Designing a minibinder for bacterial shikimate kinase

The target is a bacterial shikimate kinase, an enzyme of the pathway that makes aromatic amino acids.

Target sequence: MSSLLQGVNLYLIGMMGVGKTTVGPLLAKHLGYGFLDLDGVIAKATDKSINQLFAEEGEAGFRQIESDVLSQVCAFTKLTIATGGGIVLRRENWGYLHHGLIVWLDVPVELIYRRLAEDTTRPLLQDADLKGKLRSLLEQRTPLYSQADLHITVQEGETPEDIANRIIEVIPNVLKPQASH

The starting binder has 94 residues: MSVEERLDRTRRHGQSPEAKKAAKELAAEIKDLFIKEGPRGLAILKAIDSGDLDINGFQLAAYFERNRDNAAEQLKLFLKVLSIVMEVQKKAAQ

The two are predicted to dock like this:
Amino acid sequence: MSSLLQGVNLYLIGMMGVGKTTVGPLLAKHLGYGFLDLDGVIAKATDKSINQLFAEEGEAGFRQIESDVLSQVCAFTKLTIATGGGIVLRRENWGYLHHGLIVWLDVPVELIYRRLAEDTTRPLLQDADLKGKLRSLLEQRTPLYSQADLHITVQEGETPEDIANRIIEVIPNVLKPQASH
Amino acid sequence: MSVEERLDRTRRHGQSPEAKKAAKELAAEIKDLFIKEGPRGLAILKAIDSGDLDINGFQLAAYFERNRDNAAEQLKLFLKVLSIVMEVQKKAAQ
């Protein structure tokens, strides 16, 4: 099993809340890899929360720190890495991501919204604005996420293990020169 | 370039004798900073020297070259990132 990607990193991209940090560790286990959450690495290495970094450095400052950490992490091997939802926004980051296999974990907005509604602290009608905001953000980012090597649309009822197994099963298809005719 | 060709290039470059030499040269250039980390820093130096660290030396050397003007700050960040990565790689090893 250690030979599937032969030490090449796997990067999970996609919207916040799509399960990159629940699916990622399972993928890492299948590959015999370590798992990293890039936002967690940023926070731990800077000793600041992501919110603190935005407040202190602004978005542009945070994106620079994000790129710095990504450029360091991409030098290591045998890692499955969950990335922040905005990792795709800077062209520089694609240079780093392209050293590995890039997997887009795509969860329908309806499913994300239901997960938030199960939090039980607010009625769904009061959260209609959130659903619209999520849809708008996804529409803006879809052209970027679509540049992934694999597009995985999560289906209702799939467990994180189901999703991880499906990703592992399809990796050989993208490793063949004719898989994307 | 196909996905297979792109990833194969990554594999070949990261394991070449040239990549291992670049990693060793990097470690020598910043050896004092690893020593200041104590036993953890010494373990890192040993791993780089023996080729046991799961790292692409060319990519790492390129990172430090791009950041020469911020070397002290970037090195401090790198040592923290490296510590985190080694911990997760060690946990994954059986």
């Amino acid at each position: 099993m250690s030979s599937l990607l032969q030490g090449v990193n796997l990067y999970l991209i996609g919207m916040m809340g799509v399960g990159k940090t629940t699916v990622g560790p399972l993928l890492a286990k299948h590959l015999g890899y370590g798992f990293l959450d890039l936002d967690g690495v940023i926070a731990k290495a800077t000793d600041k929360s992501i919110n603190q970094l935005f407040a202190e450095e602004g978005e542009a400052g945070f994106r620079q720190i994000e790129s710095d950490v990504l450029s360091q992490v991409c030098a290591f091997t045998k890692l499955t890495i969950a990335t922040g939802g905005g990792i795709v926004l800077r062209r520089e980051n694609w240079g780093y991501l392209h050293h590995g296999l890039i997997v887009w974990l795509d969860v329908p907005v309806e499913l994300i919204y239901r997960r938030l509604a199960e939090d039980t602290t607010r009625p769904l009608l009061q959260d209609a604005d959130l659903k619209g905001k999520l849809r708008s953000l996804l529409e803006q980012r879809t052209p970027l996420y679509s540049q992934a090597d694999l597009h995985i649309t999560v289906q209702e009822g799939e467990t994180p293990e189901d999703i991880a197994n499906r990703i592992i099963e399809v990796i050989p298809n993208v490793l063949k020169p004719q898989a994307s005719h | 370039m196909s996905v297979e060709e792109r990833l194969d290039r990554t594999r070949r470059h990261g394991q070449s004798p040239e990549a291992k030499k670049a990693a060793k040269e990097l470690a020598a250039e910043i050896k004092d900073l690893f020593i200041k980390e104590g036993p953890r820093g010494l373990a890192i130096l040993k791993a780089i020297d023996s080729g046991d660290l799961d790292i692409n030396g060319f990519q790492l050397a390129a990172y430090f070259e791009r950041n020469r003007d911020n070397a002290a700050e970037q090195l401090k960040l790198f040592l923290k990132v490296l510590s985190i990565v080694m911990e997760v790689q060690k946990k994954a090893a059986q």

The site centers on target Q72, A75 and F76, next to a loop carrying T77 and K78. On one side lie target V41, K44 and A45, and on the other V8, H98 to L101, D149 and L175. All structures and binding outcomes here are computed predictions, and none is a measurement. Each round alters the best design so far, called the template, and is judged against it.

Problem: Round 1 makes I55L in a binder loop, where isoleucine touches target A75 and F76. Is it predicted to strengthen or weaken the complex?

Solution: It does neither, and the template stays. Leucine keeps the contact with F76 and gives up A75, suggesting that either greasy side chain serves here.

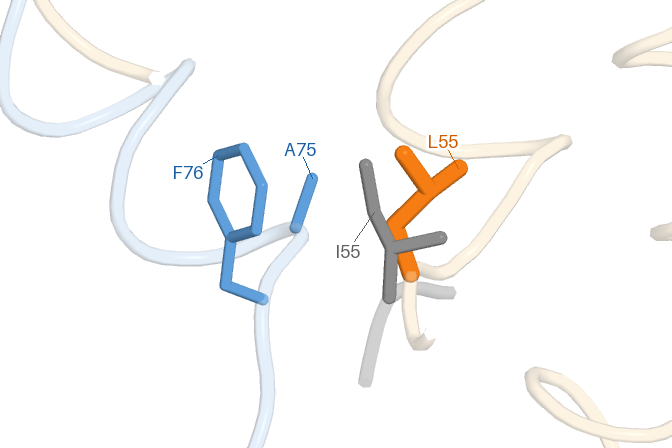
I55L beside target A75 and F76, with the old side chain gray, the new one orange and target residues blue. Throughout, dashed lines are the polar contacts of just the one model drawn; the text follows the consensus of the predictions, so the two can differ.

Problem: In binder helix 5, V81 rests against target V41 and Q72. What is the predicted effect of V81Y on binding?

Solution: Neutral, so it is not kept. Tyrosine additionally reaches target A45, V69 and F76, but binder L77 loses touch with target V69 and Q72. The large ring may simply take over its neighbor's work.

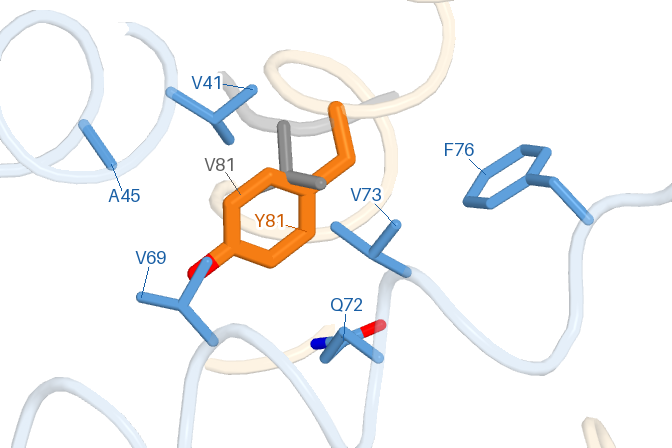
V81Y among target V41, A45, V69, Q72 and F76.

Problem: Binder loop residue D54 forms a salt bridge with target K78 and a backbone-to-backbone hydrogen bond with target T77. Would D54G be expected to mature affinity?

Solution: No, predicted affinity stays flat, and the template stands. Glycine loses the salt bridge but still bonds to T77, an interaction that needs no side chain.

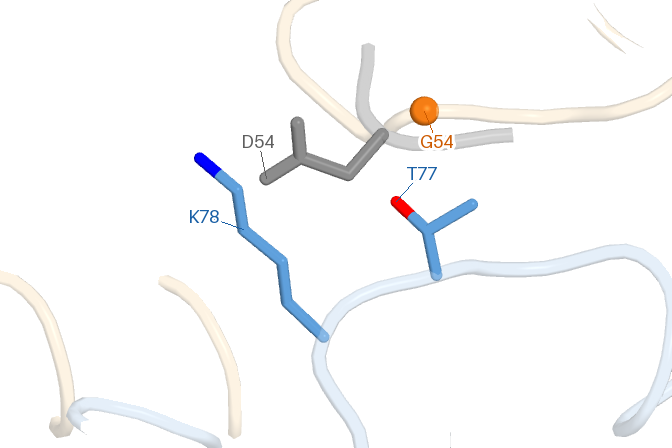
D54G next to target T77 and K78.

Problem: Round 4 makes R6E/L7M in binder helix 1. R6 hydrogen-bonds to the backbone of target H98 and G100 and pairs with D149, while L7 lies against target V8, G100 and L101. Does the modelled complex strengthen or weaken?

Solution: It does neither, and the pair is dropped. Neither new residue holds a steady contact, and binder V3, E4 and T10 lose contacts too. Such a loss at no clear cost suggests that this helix contributes little in this template.

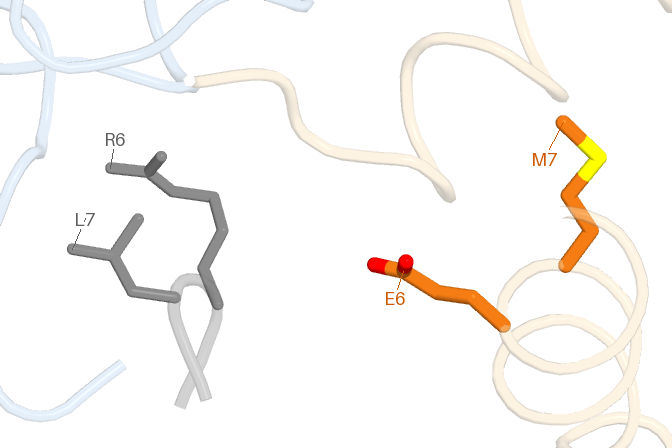
R6E/L7M, with the old binder laid onto the new pose.

Problem: Round 5 combines L7M/K80V. Binder L7 touches target V8, G100 and L101, and K80, in helix 5, touches target A45. What is the computed effect on binding?

Solution: Neutral, and the template is unchanged. Methionine keeps leucine's partners and adds target L175, while valine still meets A45. This points to R6E as the likely cause of the contacts lost in round 4.

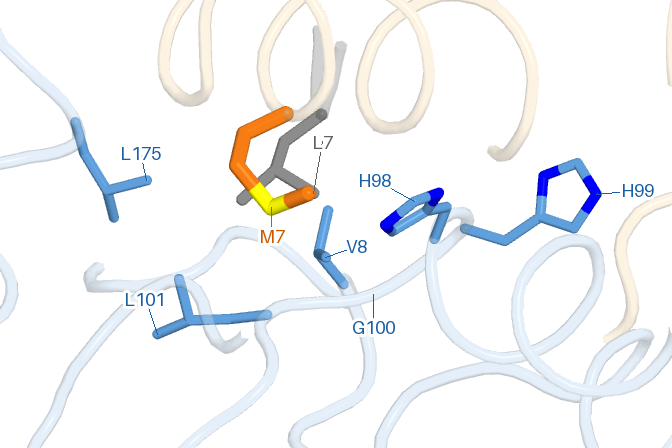
L7M near target V8, G100, L101 and L175.

Problem: E4, in binder helix 1, leans on target L175. Would E4A count as an affinity-maturing change in the prediction?

Solution: No, computed affinity is level, so E4 remains. Alanine still touches L175, so that contact apparently needs neither length nor charge.

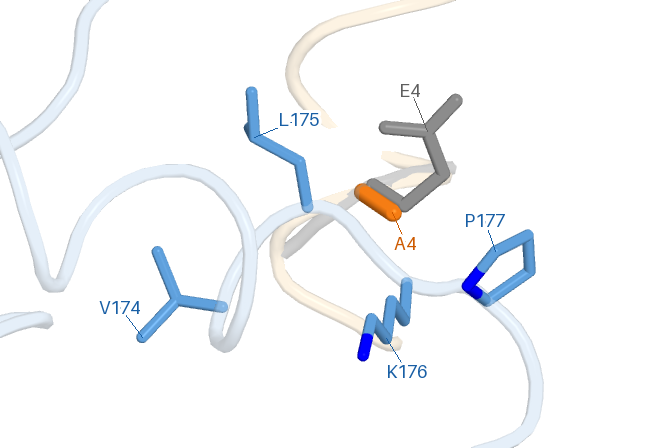
E4A beside target V174, L175, K176 and P177.

Problem: Round 7 makes V81T/L82A in binder helix 5. V81 contacts target V41 and Q72, and L82 contacts target F76. Is the pair predicted to strengthen or weaken the complex?

Solution: It strengthens it and becomes the template. Threonine, about valine's size but bearing a hydroxyl, lets go of V41 and hydrogen-bonds to Q72. Alanine only grazes F76, while binder L53 now reaches that ring and binder I84 meets target A45. The new bond, a closer fit around the smaller alanine, or both may be responsible, since neither change is tested alone.

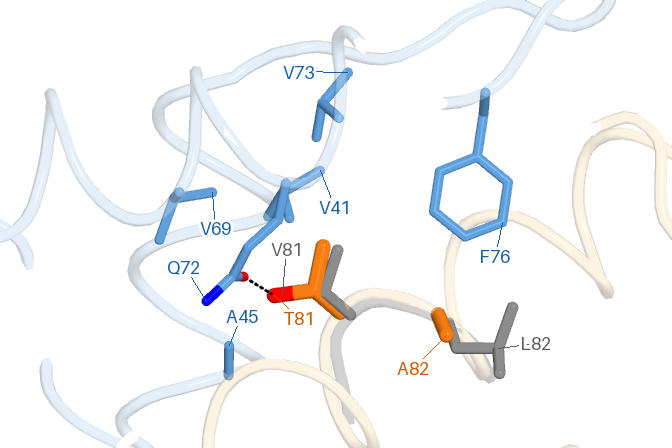
V81T/L82A facing target V41, A45, Q72 and F76.

Problem: Binder I84, further along helix 5, sits against target V41, K44 and A45. What is the predicted effect of I84V on binding?

Solution: Neutral, and isoleucine stays. Valine, shorter by a carbon, retains only K44, so the other contacts here seem dispensable.

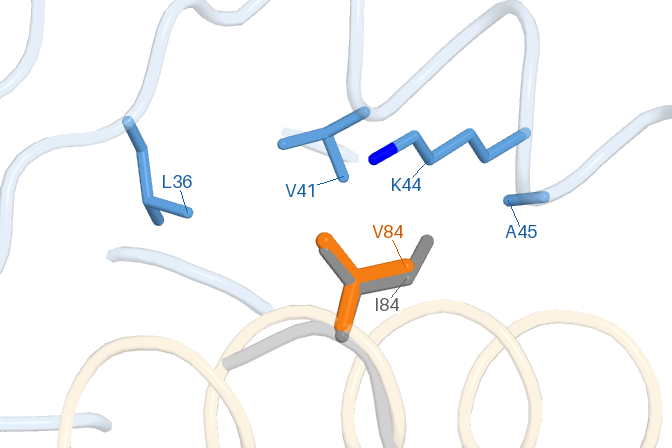
I84V with target L36, V41, K44 and A45.

Problem: Round 9 makes Q15N/F78N. Q15, in binder helix 1, hydrogen-bonds to the backbone of target Q6, and F78, in helix 5, lies against target Q72 and F76. Would this pair be expected to mature affinity?

Solution: No, it sharply erodes predicted affinity and is discarded. N15 has no lasting contact, N78 merely brushes Q72, and binder L77 comes away from target V69 and Q72. A small polar amide is probably a poor substitute for a ring beside F76, although this round cannot separate the two changes.

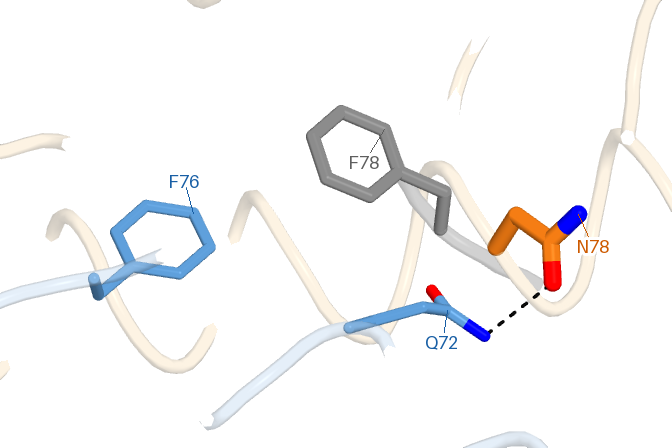
F78N beside target Q72 and F76.

Problem: Round 10 makes Q59R/L77K. Q59, in binder helix 4, touches target A75 and hydrogen-bonds to H99, while L77, in helix 5, meets target A45, V69 and Q72. Does the computed complex grow stronger or weaker?

Solution: Neither, so the template holds. Arginine stays against A75 and H99 without the hydrogen bond, and lysine just skims Q72. Binder K80 gains a bond to the backbone of target A45, which may offset the losses.

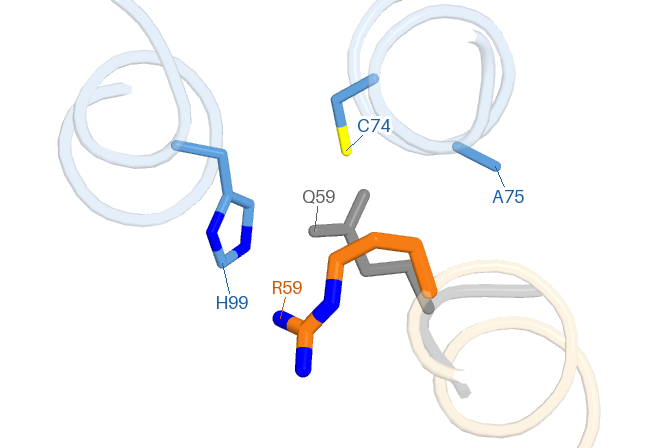
Q59R near target C74, A75 and H99.

Problem: V3, early in binder helix 1, touches target D149. How does V3L affect modelled binding?

Solution: Neutral, and it is not carried forward. Leucine also reaches target L101 and V174, but binder L7 loses target V8, perhaps an even trade.

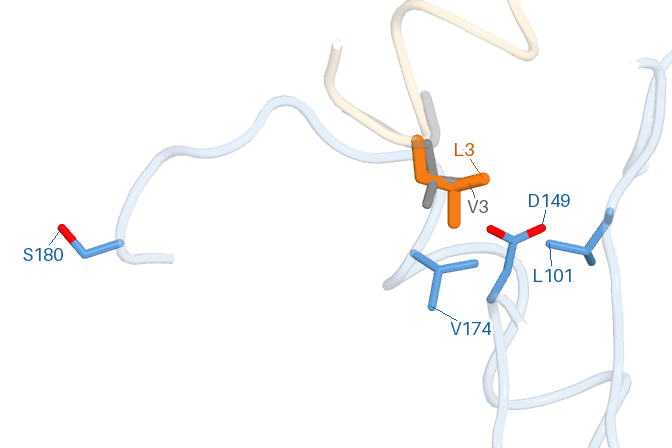
V3L among target L101, D149 and V174.

Problem: I44, in binder helix 3, has no stable contact with the target. Would I44M be predicted to mature affinity?

Solution: Yes, it matures predicted affinity and joins the template. Methionine makes no stable contact either. Elsewhere, binder A92 gains target Y33, binder L53 leaves target F76, and binder Q74 loses a hydrogen bond to target D68. These contacts do not explain the gain.

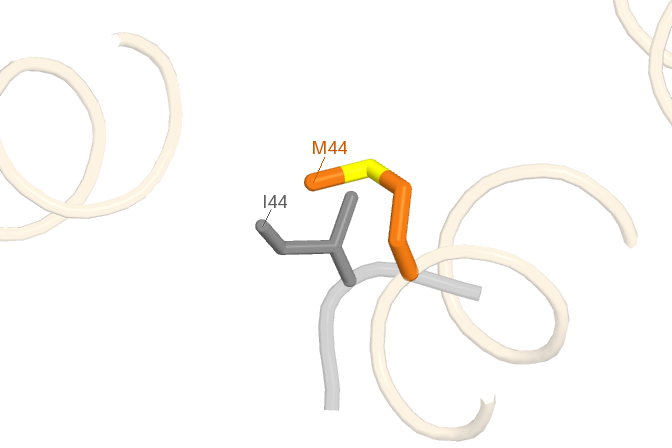
I44M, with no target residue near enough to draw.

Problem: Round 13 makes E4K/D54G. E4, in binder helix 1, touches target L175, and loop residue D54 bonds to target T77 and pairs with K78. Is the complex predicted to strengthen or weaken?

Solution: It weakens, and the template stays. Lysine touches L175 and target P177, while glycine keeps only the backbone-to-backbone bond with T77. D54G alone is neutral in round 3, so the cost could come from E4K, from the combination, or from this template relying more on D54.

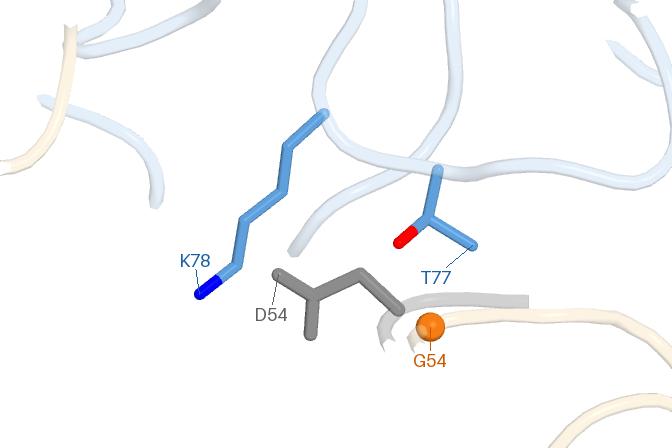
D54G alongside target T77 and K78.

Problem: E87, in binder helix 5, pairs with target K44 in the starting design but has no steady partner in this template. What is the computed effect of E87D on binding?

Solution: Neutral, so glutamate remains. Aspartate finds no partner either, which probably explains the tolerance. Binder Q74 regains its bond to target D68 without evident benefit.

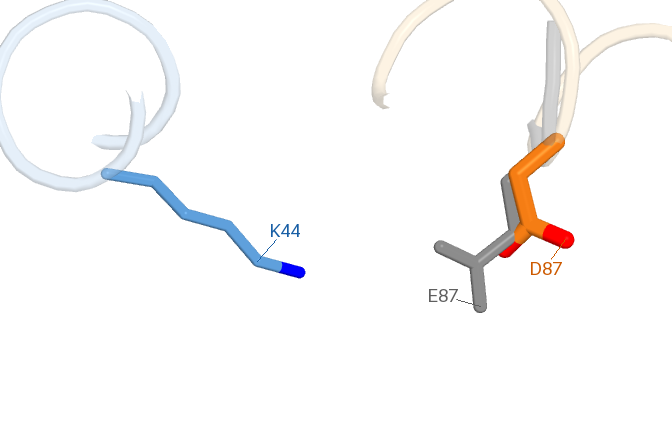
E87D near target K44.

Problem: Binder F78, in helix 5, lies against target Q72 and F76. Would F78H qualify as affinity-maturing in the prediction?

Solution: No, computed affinity falls steeply, and F78 is retained. H78 bonds to Q72 through its backbone but loses F76, and binder L77 loses Q72. Together with round 9, this suggests that the position needs a large nonpolar surface, which a smaller, polar ring cannot supply.

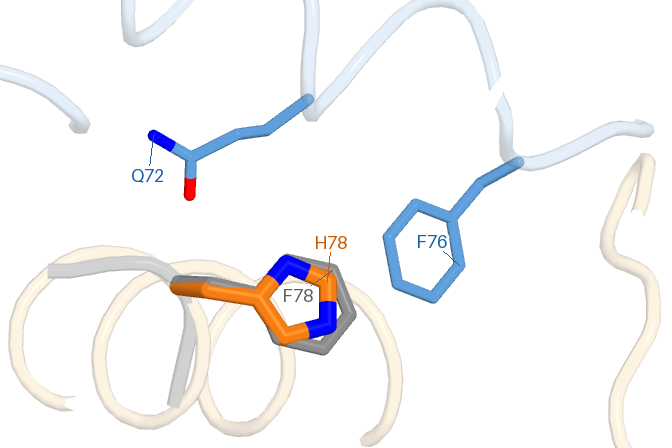
F78H facing target Q72 and F76.

Problem: Round 16 makes R6L/Y63R. R6, in binder helix 1, bonds to target H98, G100 and D149, and Y63, in helix 4, rests on target Q72 and hydrogen-bonds to it. Does the pair strengthen or weaken the modelled complex?

Solution: It weakens it greatly and is dropped. The binder shifts, with leucine meeting target V8 and L175. The new arginine leaves Q72 for salt bridges with target D68 and E92 and a hydrogen bond to S71. Since losing R6 is tolerated in round 4, Y63R is the likelier cause, but it is not isolated.

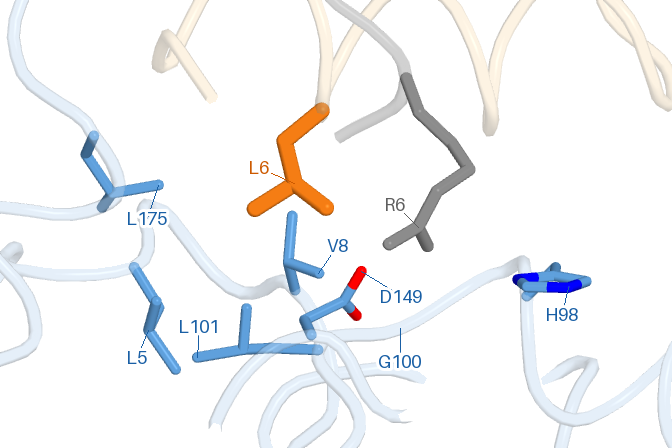
R6L among target V8, H98, G100, D149 and L175.

Problem: L53, in the binder loop just before D54, now has no lasting target contact. What is the predicted effect of L53P on binding?

Solution: Positive, and it becomes the template. The backbone of P53 hydrogen-bonds to target T77, and binder M44 now touches target F76. Binder R11 trades its bond to target Q6 for one to the backbone of L5, and binder I55 loses target A75. Proline restricts backbone motion and may hold the loop in a shape suited to T77.

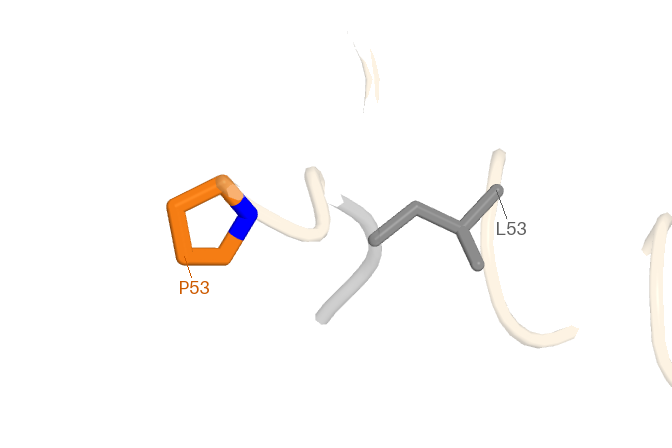
L53P, with the old binder superimposed on the new pose.

Problem: K80, in binder helix 5, touches target A45. Would K80V on its own be expected to mature affinity?

Solution: No, predicted affinity stays flat, and lysine is kept. Valine preserves the contact, though binder I84 loses its own with A45. As in round 5, the charge appears unnecessary.

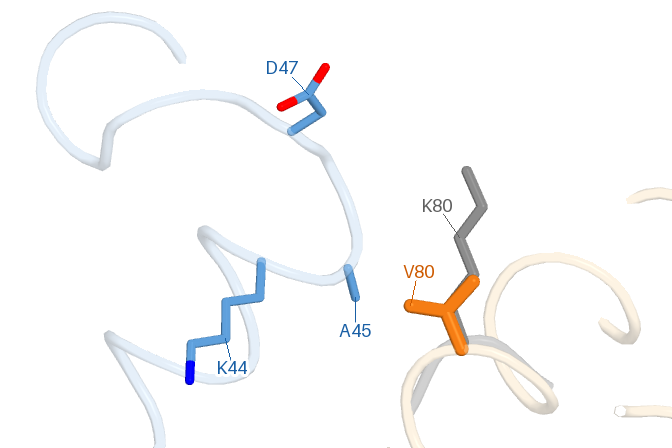
K80V beside target K44, A45 and D47.

The best design carries I44M/L53P/V81T/L82A. It ranks far above the start in predicted binding, and its interface is modelled with confidence.

Final sequence: MSVEERLDRTRRHGQSPEAKKAAKELAAEIKDLFIKEGPRGLAMLKAIDSGDPDINGFQLAAYFERNRDNAAEQLKLFLKTASIVMEVQKKAAQ

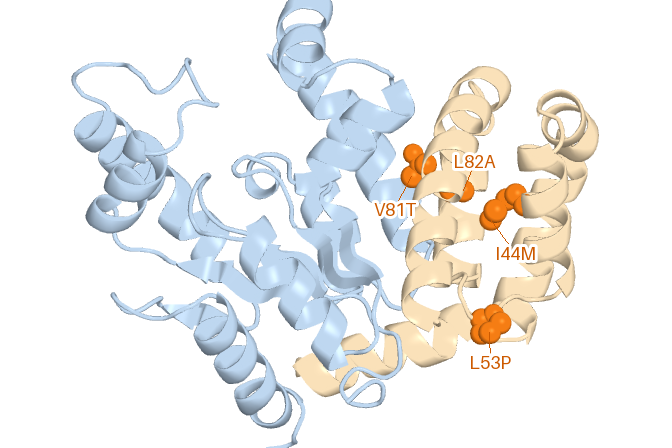
The whole final complex, with the target pale blue, the binder pale orange and side chains that differ from the start as orange spheres.

The predictions favor a binder built around target Q72, F76 and T77. The clearest preference is for phenylalanine at binder position 78, lying against Q72 and F76. Nonpolar binder residues M44, I55, A82 and V85 also surround F76, while the hydroxyl-bearing Y63 and T81 hydrogen-bond to Q72. Threonine at 81 and alanine at 82 are supported only as a pair. In the binder loop, proline is favored at 53, and the backbones of P53, D54 and N56 bond to target T77 or A75.

The predictions are more forgiving of the changes tried at binder positions 3, 7, 80, 84 and 87, and extra contacts alone do not ensure a gain. They argue against a smaller polar residue at 78 and against the pairs R6L/Y63R and E4K/D54G. What they favor is nonpolar cover for target F76, hydrogen-bond partners for Q72, and a loop whose backbone fits T77.